Interviewer: How does an antibody grip a site that mixes small hydrophobic side chains, histidines, charged groups and exposed backbone? That is the problem posed by this GIY-YIG domain-containing protein from Alphaproteobacteria.

The target sequence is: MPIIGNKLAFTRKNIDNAPDEPGVYALYVGGHLIYYGQSKTSIRRDLRDHLAGGMGECTAIATIYDRELALKPPTRQRDLLDEYKRAYGVLPHCNAEALNK

The starting antibody Fv is: VH: EVQLQESGPSLVKPSQTLSLTCSVTGDSKSIGFWSWIRKFPGNKLEYMGYIIDSSFALYHPSLKSRISITRDTSKNQHYLQLSSVTTEDTATYYCANLSEKYWGEGTLVTVSA VL: DIVLTQSPATLSVTPGDSVSLSCRASQSVDDRLHWYQQKSHESPRLLIKYASRLESGIPSRFSGSGSGTDFTLSINSVETEDFGMYFCQQRFSDPWTFGGGTKLEIK

Co-folded model of the target and the binder:
Amino acid sequence: MPIIGNKLAFTRKNIDNAPDEPGVYALYVGGHLIYYGQSKTSIRRDLRDHLAGGMGECTAIATIYDRELALKPPTRQRDLLDEYKRAYGVLPHCNAEALNK
Amino acid sequence: EVQLQESGPSLVKPSQTLSLTCSVTGDSKSIGFWSWIRKFPGNKLEYMGYIIDSSFALYHPSLKSRISITRDTSKNQHYLQLSSVTTEDTATYYCANLSEKYWGEGTLVTVSA
Amino acid sequence: DIVLTQSPATLSVTPGDSVSLSCRASQSVDDRLHWYQQKSHESPRLLIKYASRLESGIPSRFSGSGSGTDFTLSINSVETEDFGMYFCQQRFSDPWTFGGGTKLEIK
Repeated sequence: MPIIGNKLAFTRKNIDNAPDEPGVYALYVGGHLIYYGQSKTSIRRDLRDHLAGGMGECTAIATIYDRELALKPPTRQRDLLDEYKRAYGVLPHCNAEALNK
Repeated sequence: EVQLQESGPSLVKPSQTLSLTCSVTGDSKSIGFWSWIRKFPGNKLEYMGYIIDSSFALYHPSLKSRISITRDTSKNQHYLQLSSVTTEDTATYYCANLSEKYWGEGTLVTVSA
Repeated sequence: DIVLTQSPATLSVTPGDSVSLSCRASQSVDDRLHWYQQKSHESPRLLIKYASRLESGIPSRFSGSGSGTDFTLSINSVETEDFGMYFCQQRFSDPWTFGGGTKLEIK
């Protein structure tokens, strides 16, 4: 099951209001999903790091994000990635790029 | 080390389609987004658009009716097509990765009758 | 489109001087502002990303500051290799746009 939530513009203002809680998040360029991420501690901190380019340039170009609180963020991320790969035959672009590092 | 190289005609007639190829060599697996930028006479830079994967492209709105950016991942090449060119499309065309850490050398394309 | 206005258009200095180059955006771009150097007959080179973050391999005499609409690129003690064009670029809103450039030249 994909993340079900309100997609938000990937801006400092919106991210400053993101949950300071564990969970998962999705990053998009326009309507195209480029990355599923997870945080064991804070979605807000991870989103800020992506926005600043601290997790690489691939995700820094995102224009839209979505997020979901999760009790087991790594497990939820893996399920999201597995579902995406079943549907499209590949990982989201920035997840695939991260594995090649 | 990643290297990018533009290729294509240096002279194009008005109303024709400008077609350029960017060939990427070196370790490009960690670089996933590819773009075209042009520099007009007078040092004005314009970001033309980019492609993610082989199928998702975004374009400058002023070019949207005339531009196509495509990619062949098996050849590690991406392509620019700009239709219905005029003399105002005369510029040096660069390909780059999206972070713009790696740029091609650029190729001057003149649009002239 | 977000317009980036760079000033001055030309800056004439002697090696060893410290200088500041201005980029002003027509609306807020948060910190999504990047700086490039382009020397004659070369491709642009990324210097500063996200307003203040020095790209790897760039000398520490370069620094960036600002957020929102007003941004500054600073060069502490200009060296002869620094002369050329400097451009700012925003990646906050489509289309991504460049400033008109500042030419840094020897006095």

Designer: All the structures and outcomes here are computed predictions, and none is a measurement. Numbering runs sequentially along each chain. H: and L: mark the antibody's heavy and light chains, and residues without a prefix belong to the target.

Initially, the heavy chain lies against Val29, His32, Glu57, Cys58, Ile61 and His93. The light chain reaches Thr11, Arg12 and the stretch from Leu51 to Ile61, often through hydrogen bonds to the target's backbone.

Interviewer: What does H:p.Ser99Pro do in CDR-H3?

Designer: Predicted affinity rises, and this variant becomes the current lead. Serine rests against Glu57, whereas proline only grazes it, and L:Arg53 gains packing against Ala52. Proline restricts the backbone, so it may hold the loop in a useful shape.

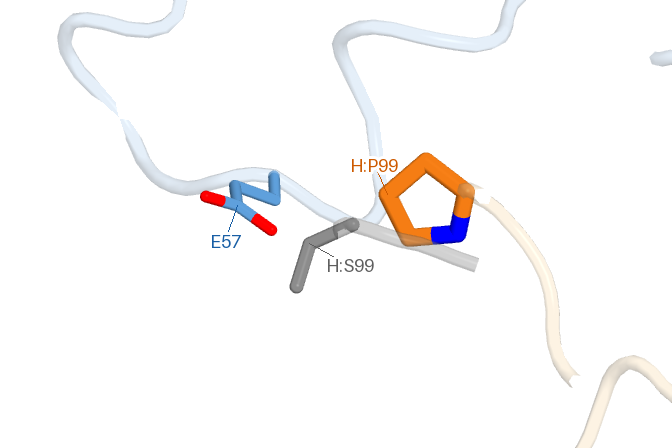
H:p.Ser99Pro beside Glu57, with the old side chain gray, the new one orange and target residues blue, as in all the close-ups. The close-ups each come from a single predicted structure, whose polar contacts are dashed; only those that persist from model to model count as bonds in the text.

Interviewer: And L:p.Asp94Gly, in CDR-L3?

Designer: That swap is predicted to impair binding. Aspartate brushes Gly30, glycine makes no lasting contact, and H:Leu58 also loses its hold on Gly30. Glycine's flexibility may loosen this edge of the interface.

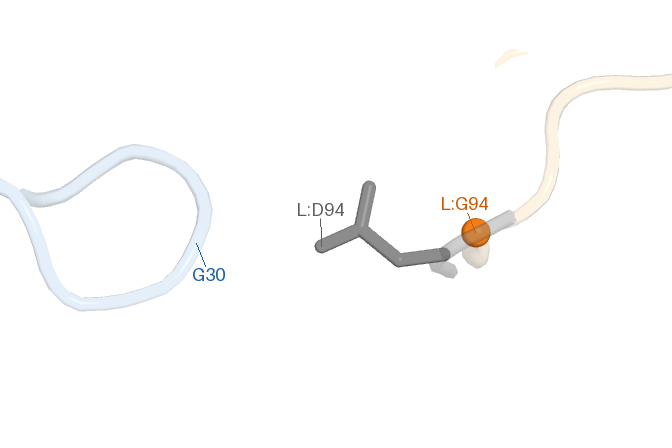
L:p.Asp94Gly with the target's Gly30.

Interviewer: What about L:p.Arg91Tyr in the same loop?

Designer: Computed binding goes down. Arginine only skims Thr63, while tyrosine settles against Ile61. However, H:Ile52 trades His93 for Val29, and the salt bridge between L:Asp31 and Arg12 disappears. The added hydrophobic contact apparently fails to offset the rearrangement.

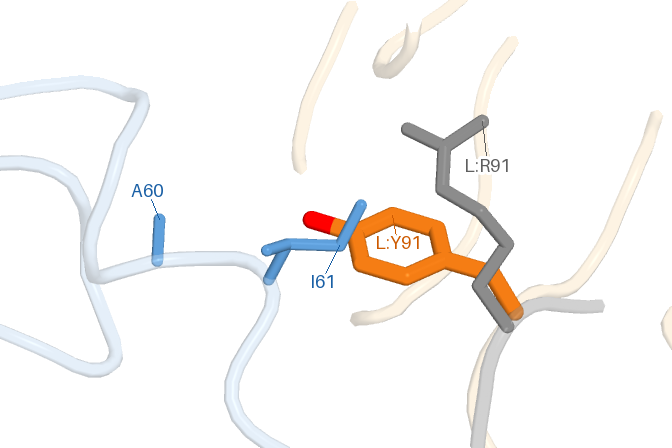
L:p.Arg91Tyr near Ala60 and Ile61.

Interviewer: How does H:p.Phe33Met/p.Ile52Val fare, spanning CDR-H1 and CDR-H2?

Designer: The pair is expected to hurt. Methionine keeps the phenylalanine's contacts with Ile61 and His93 but exchanges Val29 for Cys58. Valine, like isoleucine, sits against His32 and His93. H:Asp53 gains a hydrogen bond to His32, while H:Leu58 leaves Gly30. Neither swap can be blamed alone.

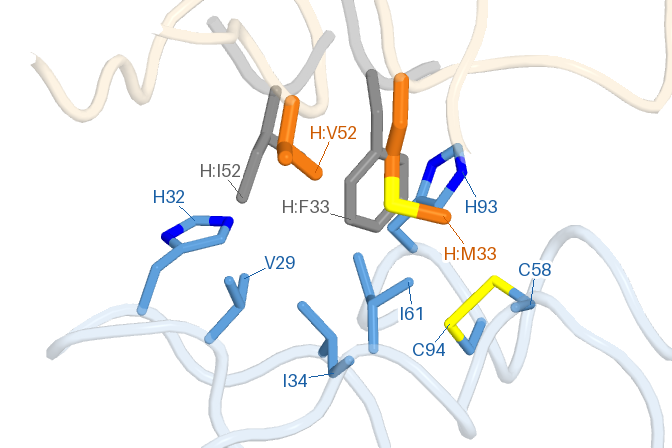
H:p.Phe33Met/p.Ile52Val among Val29, His32, Cys58, Ile61 and His93.

Interviewer: What happens with L:p.Arg32Asn in CDR-L1?

Designer: Predicted affinity falls sharply. Arginine lies along Leu51 and hydrogen bonds to the backbone of Leu51 and Ala60, both of which asparagine hardly reaches. The bond from L:Asp30 to the Arg12 backbone goes too, as does H:Leu58's contact with Gly30. Arginine's length and donor-rich tip probably suit those backbone carbonyls.

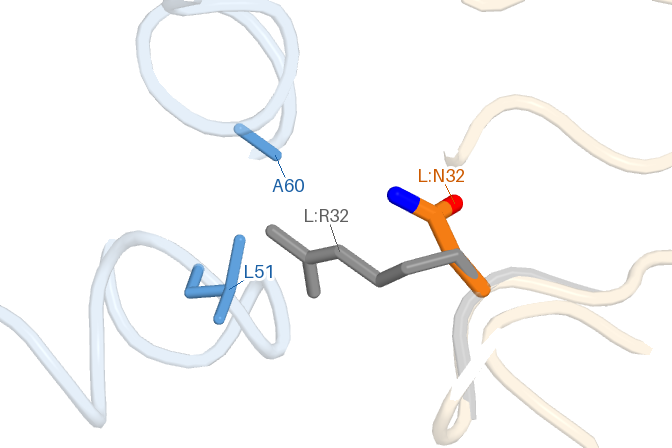
L:p.Arg32Asn near Leu51 and Ala60, with the old binder superimposed on the new pose.

Interviewer: And H:p.Ile52Tyr, in CDR-H2?

Designer: It is expected to hurt badly. Isoleucine fits against His32 and His93, but the tyrosine variant has no reliable modelled placement, so its contacts are unknown. The ring may be too bulky for that space.

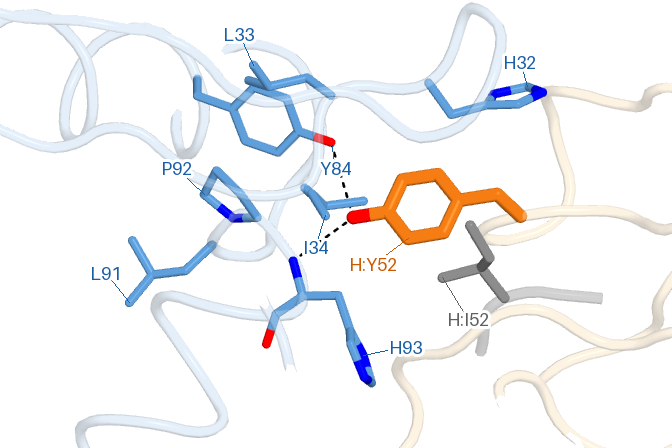
H:p.Ile52Tyr with nearby target residues including His32, Ile34 and His93.

Interviewer: What comes of H:p.Ser54Asp, further along that loop?

Designer: Computed binding goes up, so it joins H:Pro99 in the current lead. Neither serine nor aspartate holds a steady contact with the target here, and the salt bridge from L:Asp31 to Arg12 is lost. The contacts don't explain this gain.

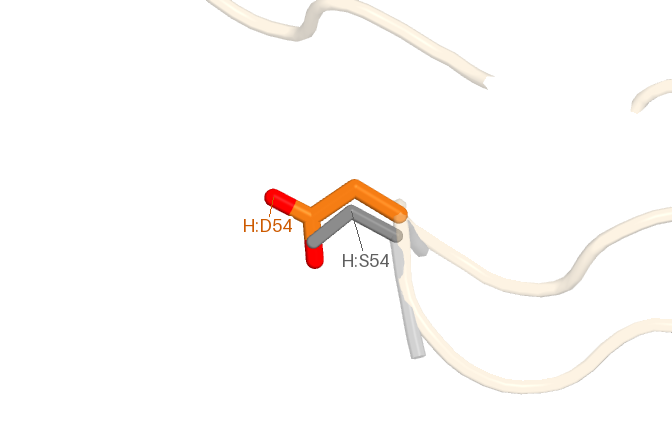
H:p.Ser54Asp, with no target residue close enough to draw.

Interviewer: Where does H:p.Phe33Val leave things?

Designer: Predicted affinity falls a long way. Phenylalanine spans Val29 and Ile61, whereas valine scarcely meets Ile61, although H:Tyr50 picks up Val29. Valine is probably too short to cover this hydrophobic patch.

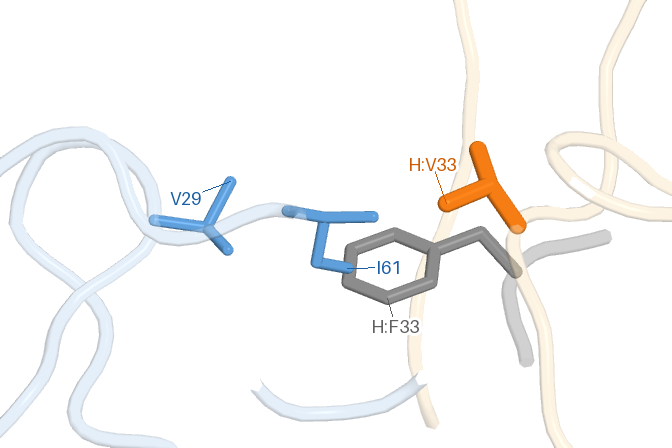
H:p.Phe33Val with Val29 and Ile61.

Interviewer: What about H:p.Leu98Lys in CDR-H3?

Designer: This is predicted to impair binding. Neither side chain has a persistent target contact in this comparison, so the added positive charge finds no stable partner, even with Glu57 nearby. H:Ile31 loses a backbone hydrogen bond to His93, suggesting an indirect effect.

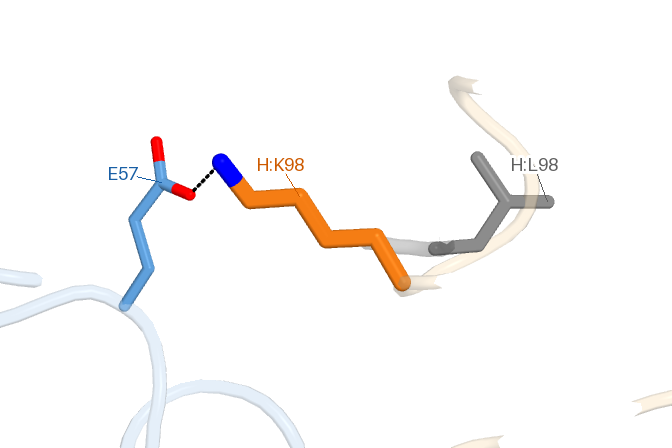
H:p.Leu98Lys near Glu57.

Interviewer: How about H:p.Ile52Pro/p.Phe56Pro, both in CDR-H2?

Designer: Computed binding goes down steeply. H:Pro52 keeps His32 but loses His93, and H:Pro56 gives up the phenylalanine's contact with His32. H:Ser55 now touches and hydrogen bonds to His32, but the H:Ile31 backbone and H:Asp53 lose their bonds to His93. The prolines may distort the loop, though their effects can't be separated.

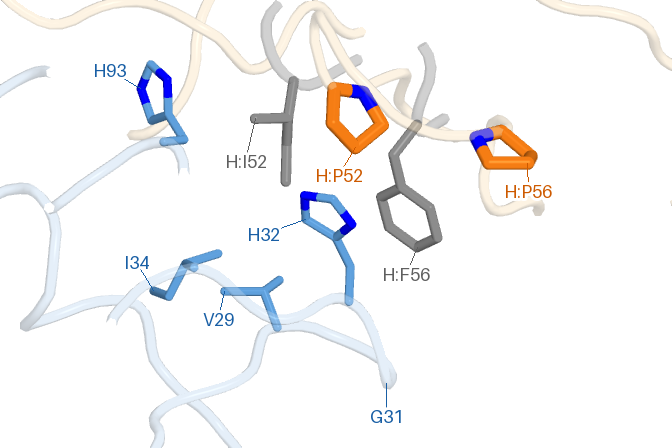
H:p.Ile52Pro/p.Phe56Pro near Val29, His32 and His93.

Interviewer: And H:p.Phe33Ile/p.Ile52Leu?

Designer: Together they are predicted to improve binding, and both enter the current lead. H:Ile33 keeps Ile61 while releasing Val29, and H:Leu52 keeps His93 while releasing His32. Their neighbours take over: H:Phe56 meets Val29, and H:Asp54 hydrogen bonds to His32. H:Pro99 also settles against Glu57, although the H:Ile31 backbone and H:Asp53 lose hydrogen bonds to His93. The loops seem to fit better overall, and the credit belongs to the pair.

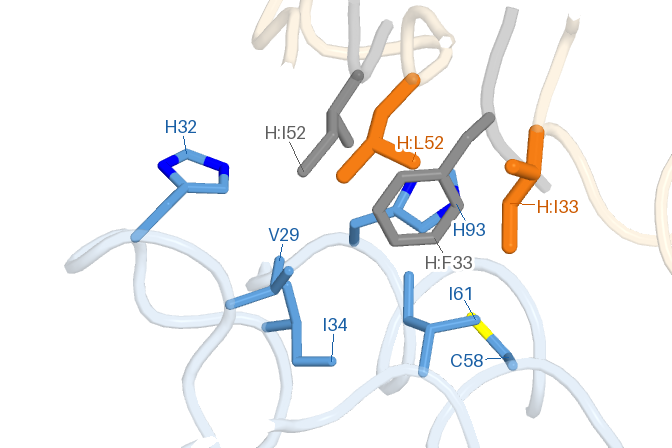
H:p.Phe33Ile/p.Ile52Leu among Val29, His32, Ile61 and His93.

Interviewer: What does H:p.Ile31Arg do in CDR-H1?

Designer: Predicted affinity falls markedly. Isoleucine only grazes His93 and Glu97, while arginine presses against His93 and hydrogen bonds to it. H:Asp53 gains bonds to His32 and His93, and L:Tyr50 meets Ala60, but H:Asp54 loses its bond to His32. That loss may matter, yet the contacts hardly account for so large a drop.

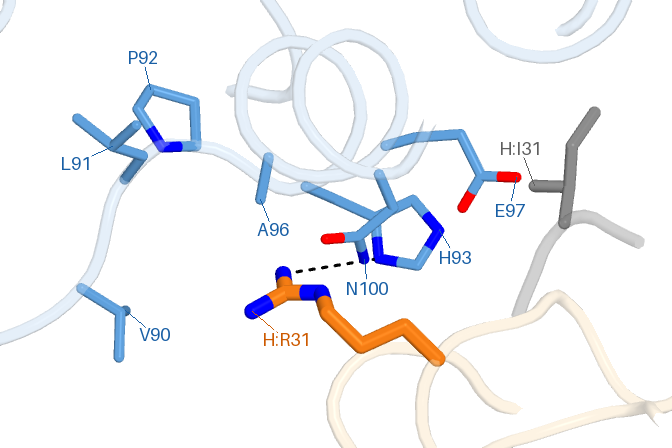
H:p.Ile31Arg near His93 and Glu97, with the old binder superimposed on the new pose.

Interviewer: And H:p.Ile31Val?

Designer: Computed binding is essentially unchanged, so the current lead keeps isoleucine. Valine rests on Cys58 instead of brushing His93 and Glu97. Either branched hydrophobic side chain seems acceptable.

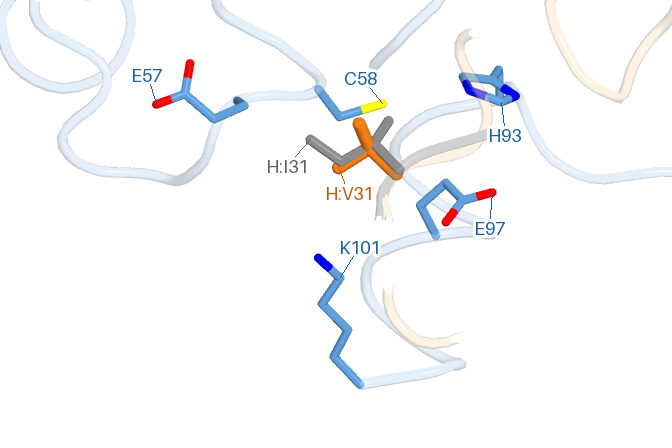
H:p.Ile31Val with Cys58, His93 and Glu97.

Interviewer: What about H:p.Ile31Arg/p.Asp53Gly?

Designer: The combination is expected to hurt. Arginine now just skims Glu97. Glycine removes a negative charge close to Glu97, but also most of the aspartate's packing against His93, and H:Asp54 again loses its bond to His32. The drop is smaller than with arginine alone, so glycine may ease the arginine's fit.

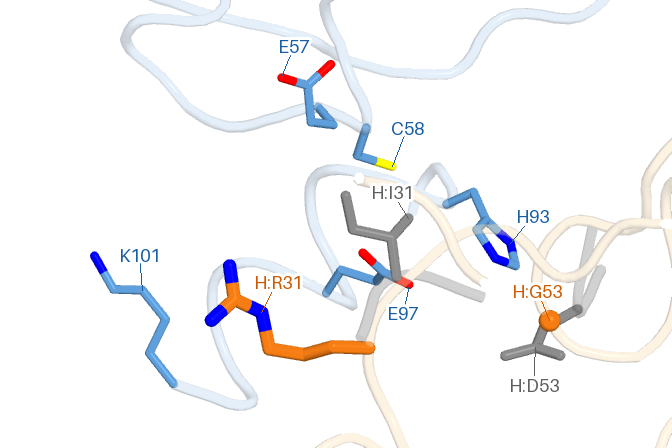
H:p.Ile31Arg/p.Asp53Gly near His93 and Glu97.

Interviewer: How does L:p.Arg32Tyr fare?

Designer: It is predicted to impair binding severely. No dependable pose emerges, so I can't say what tyrosine touches. A rigid ring with a single hydroxyl is plausibly a poor substitute for arginine's reach to the Leu51 and Ala60 backbone.

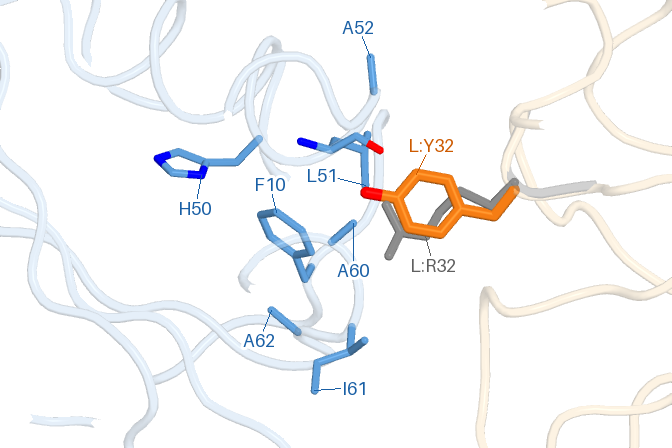
L:p.Arg32Tyr near Leu51 and Ala60, with the variant superimposed on the earlier design's pose.

Interviewer: And H:p.Asp54Ile?

Designer: Computed binding goes down. Isoleucine cannot replace the aspartate's hydrogen bond to His32 and finds no regular contact, though H:Ile33 gains Cys58. Since aspartate also outperforms serine before that bond appears, its charge or its effect on loop shape may contribute too.

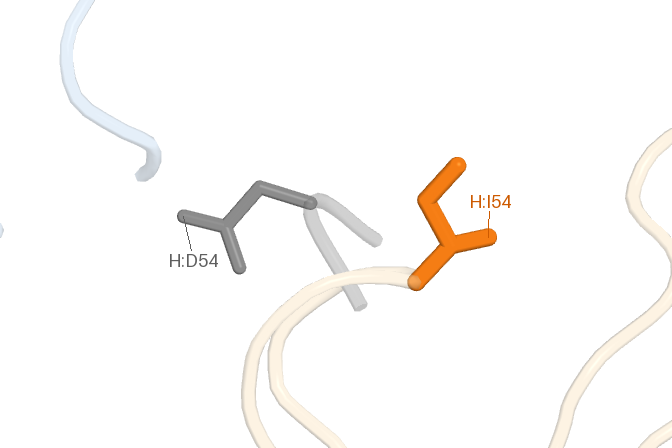
H:p.Asp54Ile, with the old binder superimposed on the new pose and no target residue close enough to draw.

Interviewer: What happens with H:p.Asp53Thr?

Designer: Predicted affinity falls. Threonine keeps the packing against His93, adds side-chain and backbone hydrogen bonds to it, and removes the like charge near Glu97. All that looks favorable, so the contacts leave the result unexplained.

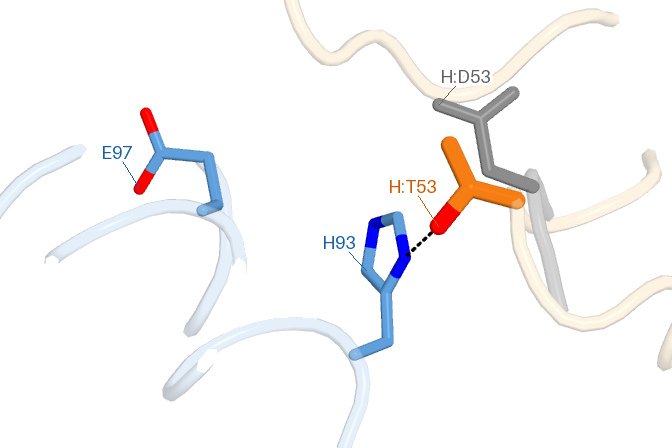
H:p.Asp53Thr beside His93 and Glu97.

Interviewer: Which design comes out best overall?

Designer: The one carrying H:p.Phe33Ile/p.Ile52Leu/p.Ser54Asp/p.Ser99Pro, with the light chain unchanged. Its predicted affinity is far above the starting design's, and its interface is modelled with confidence.

Its sequences are: VH: EVQLQESGPSLVKPSQTLSLTCSVTGDSKSIGIWSWIRKFPGNKLEYMGYILDDSFALYHPSLKSRISITRDTSKNQHYLQLSSVTTEDTATYYCANLPEKYWGEGTLVTVSA VL: DIVLTQSPATLSVTPGDSVSLSCRASQSVDDRLHWYQQKSHESPRLLIKYASRLESGIPSRFSGSGSGTDFTLSINSVETEDFGMYFCQQRFSDPWTFGGGTKLEIK

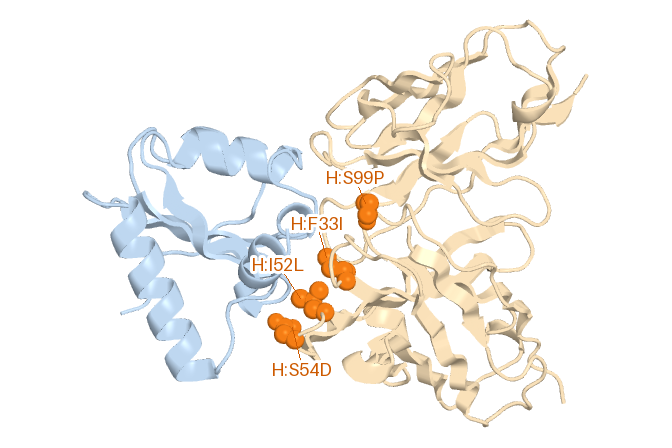
The whole final complex, with the target pale blue, the binder pale orange and side chains that differ from the start as orange spheres.

Interviewer: So what does this target want from a binder?

Designer: The predictions favor a long hydrogen-bond donor, L:Arg32, reaching the backbone of Leu51 and Ala60. L:Asp30 and L:Arg53 also bond to backbone, at Arg12 and Ala52, though neither is varied here.

Ile61 takes hydrophobic cover from H:Ile33, H:Leu98 and L:Trp96. Around the histidines, the favored arrangement has aliphatic H:Leu52, chosen together with H:Ile33, and acidic H:Asp53 against His93, with H:Asp54 bonding to His32 and H:Phe56 covering Val29 and His32. The H:Gly32 backbone bonds to His93 and Glu97, while H:Pro99 and L:Tyr50 meet Glu57.

The predictions argue against asparagine or tyrosine at L:32, tyrosine at H:52 or L:91, valine at H:33 and glycine at L:94. They also disfavor the positive charges tried at H:31 and H:98, paired prolines in CDR-H2, and the replacements tried for its aspartates. Extra hydrogen bonds or relief of a charge clash do not, by themselves, ensure better predicted binding at this site.